The target is the ribosome maturation factor RimP from Desulfovibrionaceae: MEQGSLAKKVSQFVEPTIESMGLTLWGVEVTSANRPAVIIYIDSENGVSIDQCAEVSRDVGLMLEVEEVIDSAYVLEVSSPGLERKFFKPEQMSAYVGKKIDIALVFSLEGRKKFKGLLQETDEEGLLLKLEDQEDPIKIEWDRIKKAKLIHEFK

The starting design is a 79-residue minibinder: MVRARREPNPDDPDEITFTLIGDDPEGRPVVLLTVTVRAPNLPRNLDGAEVTSVEVNPPLAEEGTTPESIIALVVRPRQ

Here is the predicted structure of the unmutated complex.
Amino acid sequence: MEQGSLAKKVSQFVEPTIESMGLTLWGVEVTSANRPAVIIYIDSENGVSIDQCAEVSRDVGLMLEVEEVIDSAYVLEVSSPGLERKFFKPEQMSAYVGKKIDIALVFSLEGRKKFKGLLQETDEEGLLLKLEDQEDPIKIEWDRIKKAKLIHEFK
Amino acid sequence: MVRARREPNPDDPDEITFTLIGDDPEGRPVVLLTVTVRAPNLPRNLDGAEVTSVEVNPPLAEEGTTPESIIALVVRPRQ
């Protein structure tokens, strides 16, 4: 799964503050742009409110500036994961066995980079994905996965 | 999905914009609230912060969430 050095650094700095507020740091994403957006995903068992996003944005934003964690101009964004939840590490996906997942690979596997299917299993080596047009599931190793997200279905 | 964006003004170091974003029923992002604040000690703190603009776009649908409550969260001095 994809992780950048700046995203890792930001995660280490902000996680204690987010956890002190009773929230979970789900992941950090940094966009590739001249003025990047640093996107901090937060989660909670009871869901994340607009008020919580605003409060985290203020407190984390001030902390990142005072500590000079990021050397260039940037936009800070604090977000709940959304209906199509992004996954940032393997251990996040085990709770979503039985759900439909969208996978993008780092490099093509048999000429294919994108996979959509039912998440059947996860283990230390990878995940097992049942594709709609195949009887046998396909095993995908974690180090081949660039992006993974939940597919939202309206029923 | 709810998102809060904190964006310094690149042309004015004493100004920052806070934006709240939700999704419409089709899942497209919708700006719910934009608050622009000026404070003399940015980026270090919001002491002496003054709201210079507020733009509200209906609906702020969450119970207990109002433009006034969010503005208070954004500009309230750190305790």

The site on RimP combines an exposed strand, around V75 to S79, with a neighboring helical surface running from I50 to V66. The binder's first strand pairs with the target strand through backbone hydrogen bonds, while its helices and loops meet the helical surface. Every structure and outcome here is computed, and none comes from a binding experiment. Each round makes one or two replacements in the parent, meaning the best binder so far.

## Round 1: R5H and T65D

Binder R5, in the first strand, rests against target V75, and loop residue T65 touches target I50. With R5H and T65D, the binder is predicted to bind far more weakly than the parent, which stays.

The variant has no reliable modelled pose, so its contacts cannot be read. A carboxylate beside the hydrophobic target I50 could be costly, but so could losing the arginine.

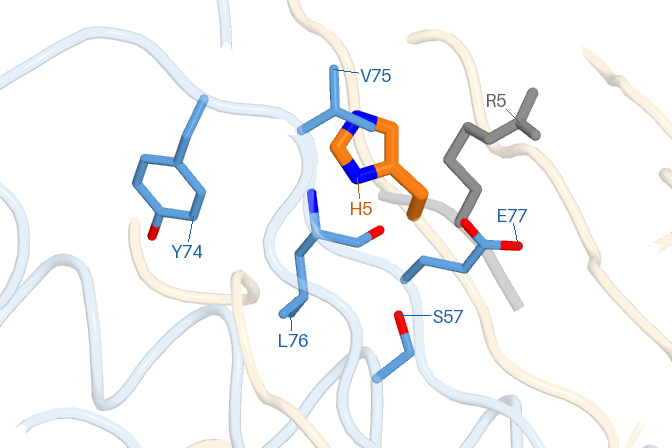
R5H laid onto the parent's pose, with the old side chain in gray, the new one in orange, and target S57 and Y74 to E77 in blue. The close-ups each come from a single predicted structure, whose polar contacts are dashed; the discussion ignores those that don't recur across predictions.

## Round 2: V74L

Binder V74, in the second helix, only grazes target R58. After V74L, predicted binding improves, and this variant becomes the parent.

The leucine reaches target A54, so its extra length probably helps fill space against the target helix. Elsewhere, binder R6 gains a salt bridge to target E65, while binder T65 and I70 lose some packing.

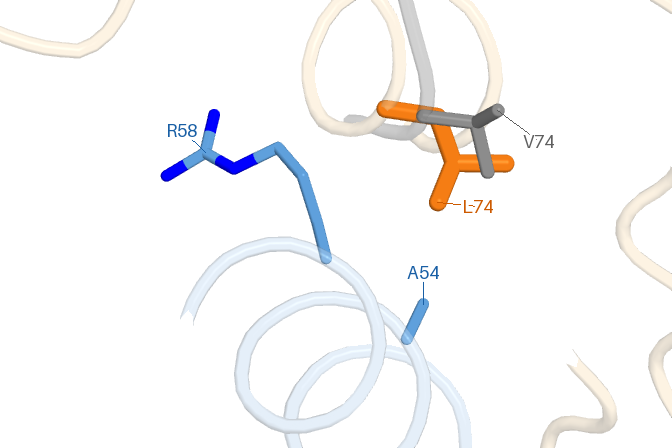
V74L beside target A54 and R58.

## Round 3: R6L and R76Q

Binder R6 lies against target G61 and L76 and pairs with target E65. Binder R76, in the last loop, has a backbone hydrogen bond with target R58. Together, R6L and R76Q are predicted to be roughly affinity-neutral, and neither is kept.

L6 loses the salt bridge but retains the strand's backbone bond to target L76, while Q76 hardly meets target R58. New packing by binder F18 and P43 may offset the losses.

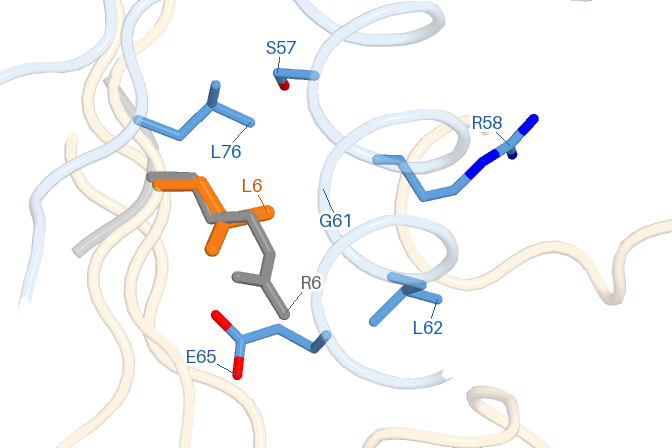
R6L among target S57, R58, G61, L62, E65 and L76.

## Round 4: L20F and L42A

Binder L20, in the second strand, covers target I50 and A54, and loop residue L42 just brushes target L62. What L20F and L42A produce is tighter predicted binding, and both carry forward.

F20 covers the same two residues, A42 remains marginal, and binder R44 gains contacts with target E65 and E68. The larger ring may fit the hydrophobic patch better, or the alanine may let its loop settle differently. This round cannot separate the two.

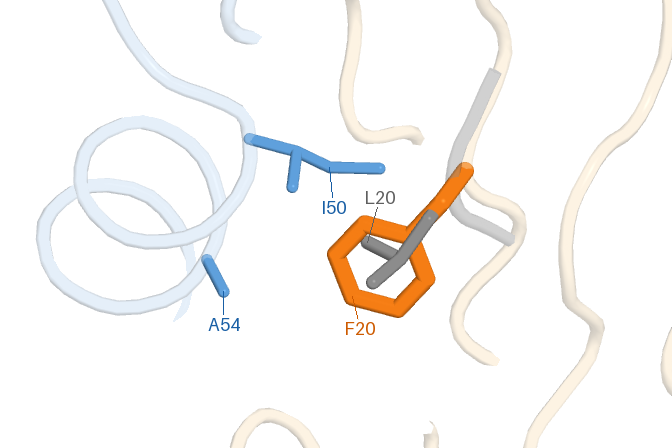
L20F beside target I50 and A54.

## Round 5: R6K and F20L

Binder R6 touches target G61 and L76, while F20 sits over target I50 and A54. With R6K and F20L, the modelled grip loosens, so the parent stands.

K6 keeps only the backbone bond to target L76, and L20 touches target I50 but not A54. Reduced packing at either position could account for the decline.

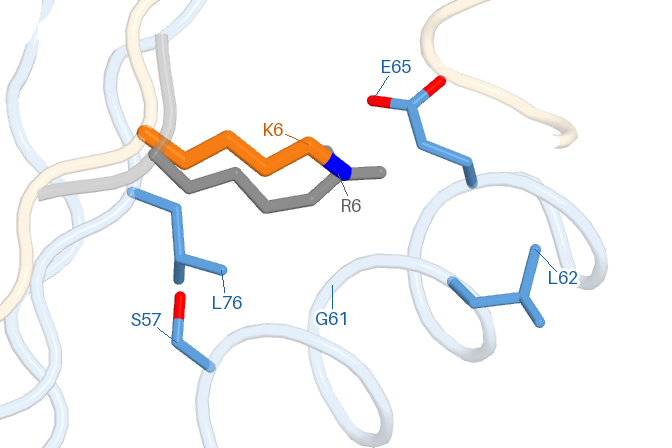
R6K with target S57, G61, L62, E65 and L76.

## Round 6: V2N and R5N

In the binder's first strand, V2 nestles among target V48, I50 and C53. R5 touches target V75 and, in this parent, forms a salt bridge with target E77. The binder carrying V2N and R5N is expected to bind more weakly than the parent and is set aside.

N2 hydrogen-bonds to the backbone of target V48 but leaves C53, and N5 cannot keep the salt bridge. A polar amide seems a poor substitute for a hydrophobic group, a positive charge, or both.

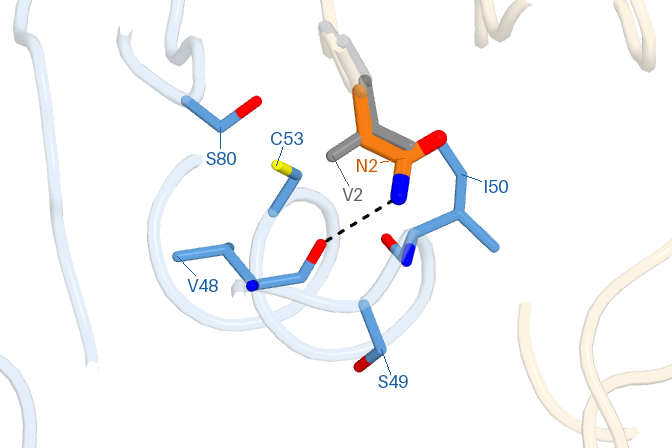
V2N among target V48, S49, I50, C53 and S80.

## Round 7: F18H and I70K

Binder F18, in the second strand, skims target S57, and I70, in the second helix, presses on target I50, D51 and A54. After F18H and I70K, computed binding is reduced, and the parent is retained.

H18 makes no lasting contact. K70 forms a salt bridge with target D51 but gives up I50 and A54. An exposed charge pair may not repay the lost hydrophobic packing, though the histidine could also contribute.

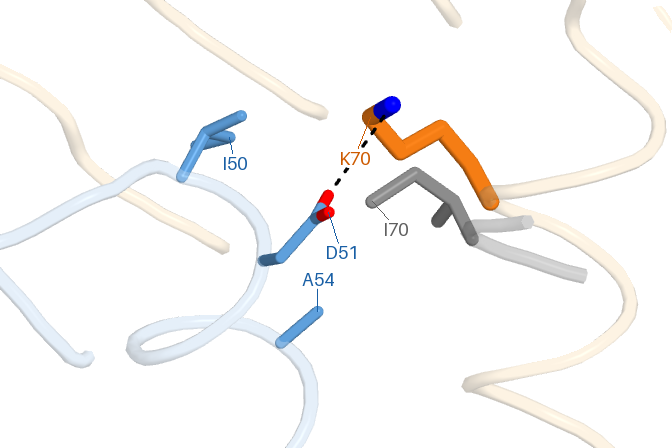
I70K beside target I50, D51 and A54.

## Round 8: R3N and A4K

Binder R3 forms a salt bridge with target E77 and touches S79. Its neighbor A4 faces target C53 and shares a backbone bond with V78. R3N with A4K is predicted to be strongly affinity-reducing, and the pair is dropped.

No trustworthy pose emerges. A long, charged lysine may not fit where the alanine sits, and removing the arginine's charge may add to the cost.

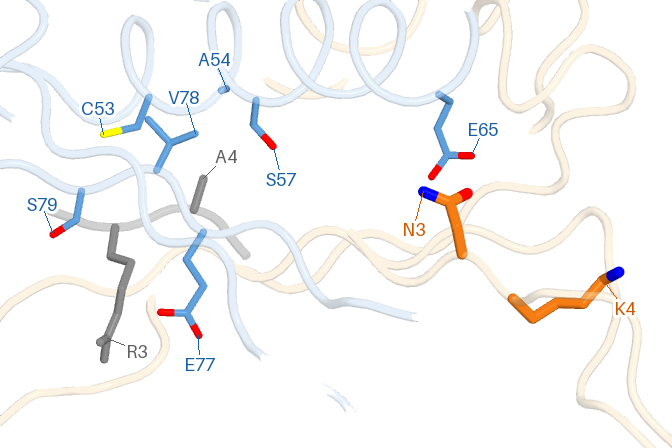
R3N and A4K laid onto the parent's pose, with target C53, A54, S57, E65 and E77 to S79.

## Round 9: R3N and P8Y

Binder R3, the partner of target E77, now changes along with P8, which has a backbone hydrogen bond to target R35. R3N and P8Y produce much weaker predicted binding, leaving the parent in place.

N3 hydrogen-bonds to target E77 without pairing charges, and Y8 keeps the bond to target R35. Two large declines now share R3N, which casts suspicion on it, although losing the proline's rigidity may matter too.

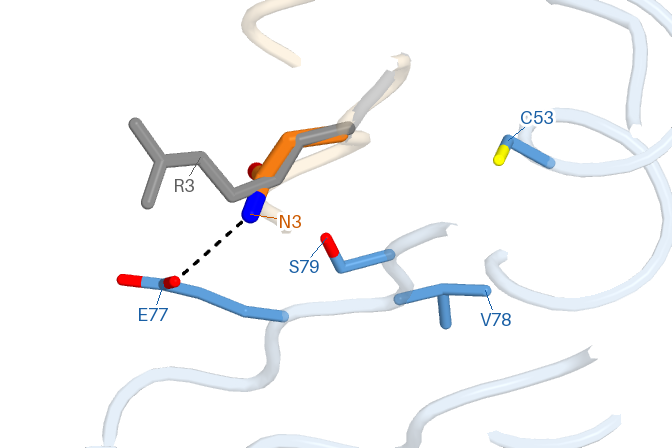
R3N with target C53, E77, V78 and S79.

## Round 10: A4Y and L74M

Binder A4 points its methyl group at target C53, while L74 has a backbone hydrogen bond to target R58. With A4Y and L74M, the predicted grip loosens sharply, and neither is kept.

M74 preserves its bond. Y4 touches target I50, C53, A54 and S57, but binder F20 loses its contact with target A54. The tyrosine probably crowds the interface, a reminder that touching more residues need not mean fitting better.

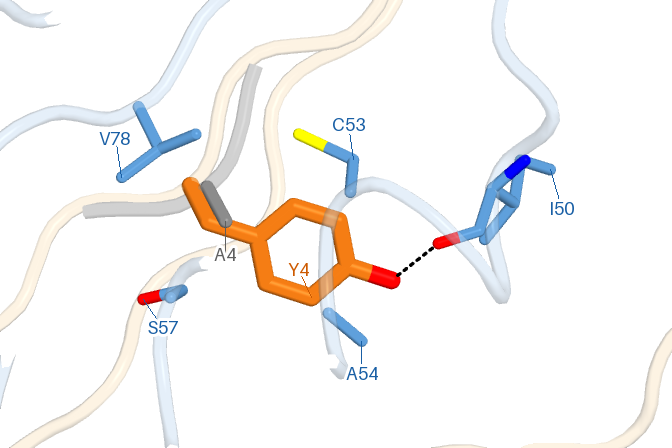
A4Y among target I50, C53, A54, S57 and V78.

## Round 11: R3I and R76Q

Both binder arginines make salt bridges in this parent, R3 with target E77 and R76 with target E55. With R3I and R76Q, the binder is predicted to bind more weakly, so the parent remains.

I3 still leans on target E77, but both bridges are gone. Since R76Q is part of a neutral pair in round 3, position 3 is the likelier cause.

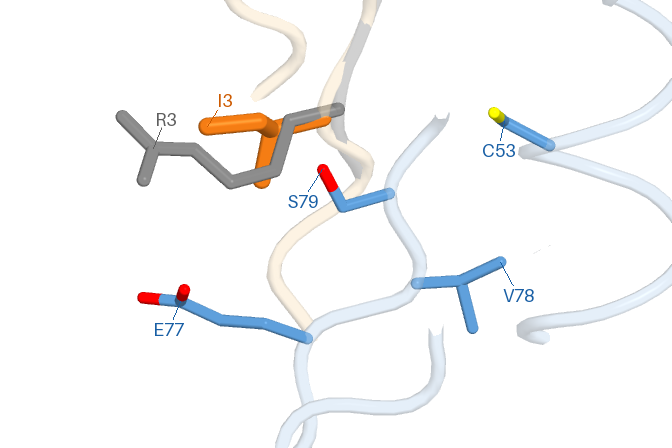
R3I with target C53, E77, V78 and S79.

## Round 12: E63H and S69E

Binder E63, in the first helix, has no stable target contact, and S69, in the second, scarcely reaches target D51. After E63H and S69E, predicted binding improves, and both join the parent.

H63 only grazes target I50, and E69 puts a negative charge near target D51, which would ordinarily be unfavorable. The contacts do not explain this gain.

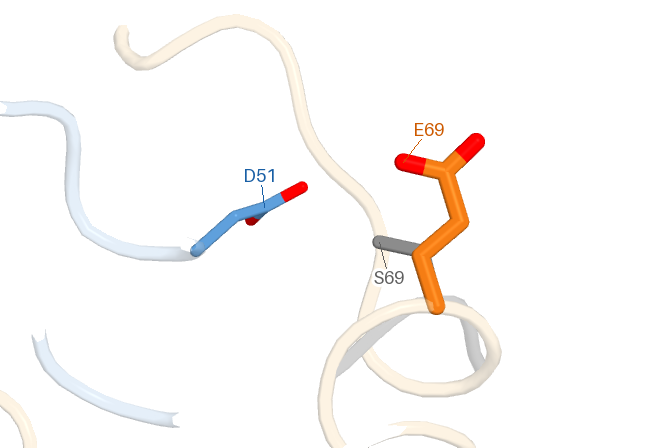
S69E beside target D51.

## Round 13: A4I

Binder A4, tucked against target C53, now changes alone. A4I is computed to be affinity-reducing and is not adopted.

The isoleucine keeps the backbone bond and adds packing against target S57 and V78, while binder L32 loses touch with target I50. As with lysine and tyrosine here, the simplest reading is that there is too little room for a large side chain.

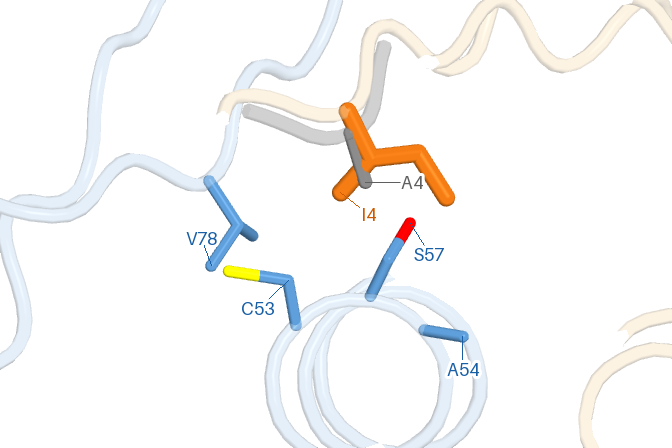
A4I among target C53, A54, S57 and V78.

## Round 14: R76G

Binder R76 has a salt bridge with target E55 and a backbone hydrogen bond with target R58. What R76G produces is essentially unaltered predicted binding, and the parent keeps its arginine.

Glycine preserves the backbone bond, and binder L73 and R78 pick up contacts with target R58. The salt bridge apparently contributes little, or is easily compensated.

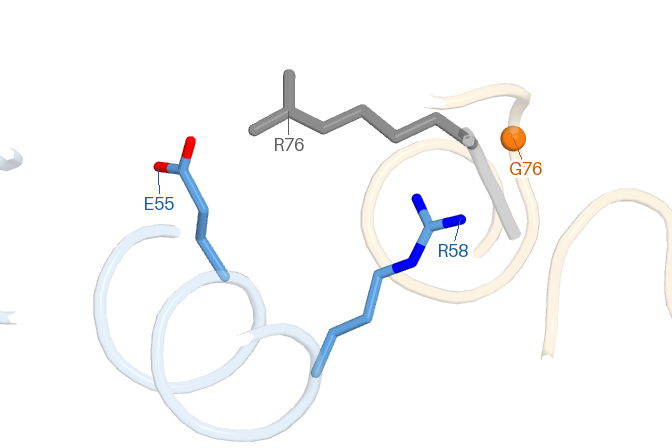
R76G beside target E55 and R58.

## Round 15: F18Q and T65Y

Binder F18 lightly touches target S57, while T65 rests on target I50 and hydrogen-bonds to D51. With F18Q and T65Y, the modelled grip loosens, and the parent is unchanged.

Y65 keeps both interactions and Q18 stays peripheral, though binder I70 loses target A54. The contacts offer no clear cause. Both variants with a more polar residue at position 18 fare worse, so the phenylalanine may support the binder's own fold.

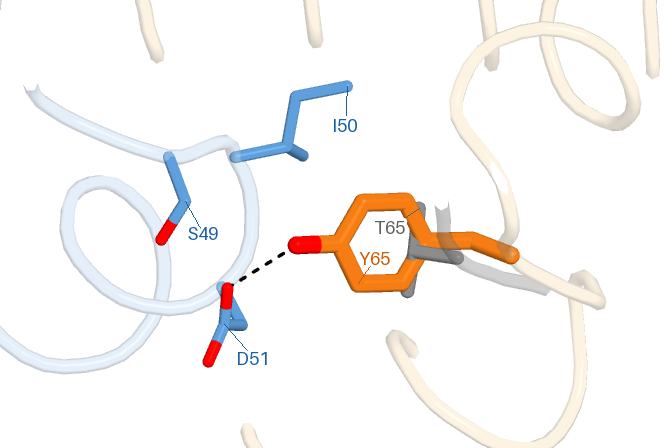
T65Y beside target S49, I50 and D51.

## Round 16: R5E

Binder R5 lies across target V75 and E77. With R5E alone, the binder is predicted to bind far more weakly than the parent, and the replacement is discarded.

E5 sits close to target E77, making charge repulsion the likely cause. Binder R3 also loses a hydrogen bond to target S79, and binder R44 loses its hold on target E65.

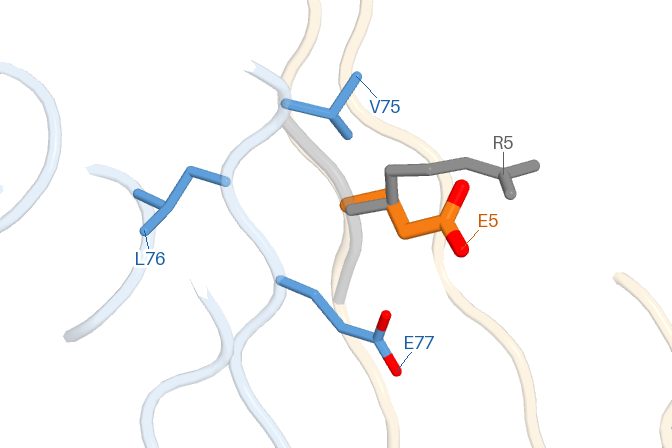
R5E beside target V75, L76 and E77.

## What RimP wants from a binder

The best design comes from round 12. It carries L20F, L42A, E63H, S69E and V74L, and its predicted binding is far better than that of the starting design.

Its sequence is: MVRARREPNPDDPDEITFTFIGDDPEGRPVVLLTVTVRAPNAPRNLDGAEVTSVEVNPPLAEHGTTPEEIIALLVRPRQ

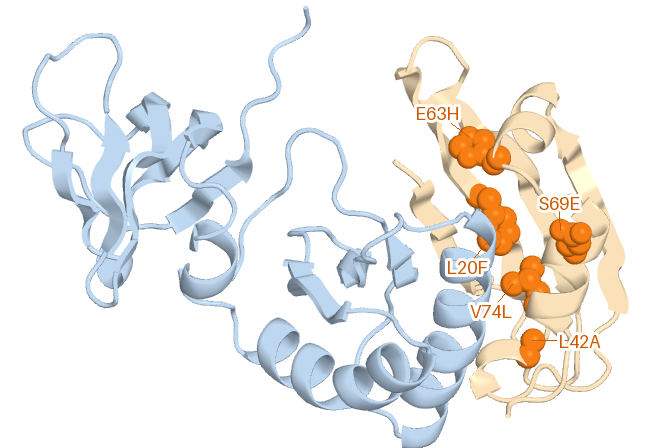
The final complex, with the target in pale blue, the binder in pale orange, and side chains that differ from the start as orange spheres.

The predictions favor a first strand that pairs its backbone with target L76, V78 and S80. Along it, they favor a hydrophobic valine at binder position 2, a small alanine at 4, and arginines at 3 and 5 near target E77. The clearest things to avoid, each tested alone, are bulk at position 4 and negative charge at position 5.

Beside the strand, the predictions favor hydrophobic cover for target I50 and A54, supplied by binder F20 and I70, along with leucine over valine at position 74. Polar replacements at binder positions 2, 18 and 70 appear only in variants that fare worse, though always with a second change. The side chains at binder positions 6 and 76 look more negotiable, and the predictions give no reason to trade hydrophobic packing for another salt bridge.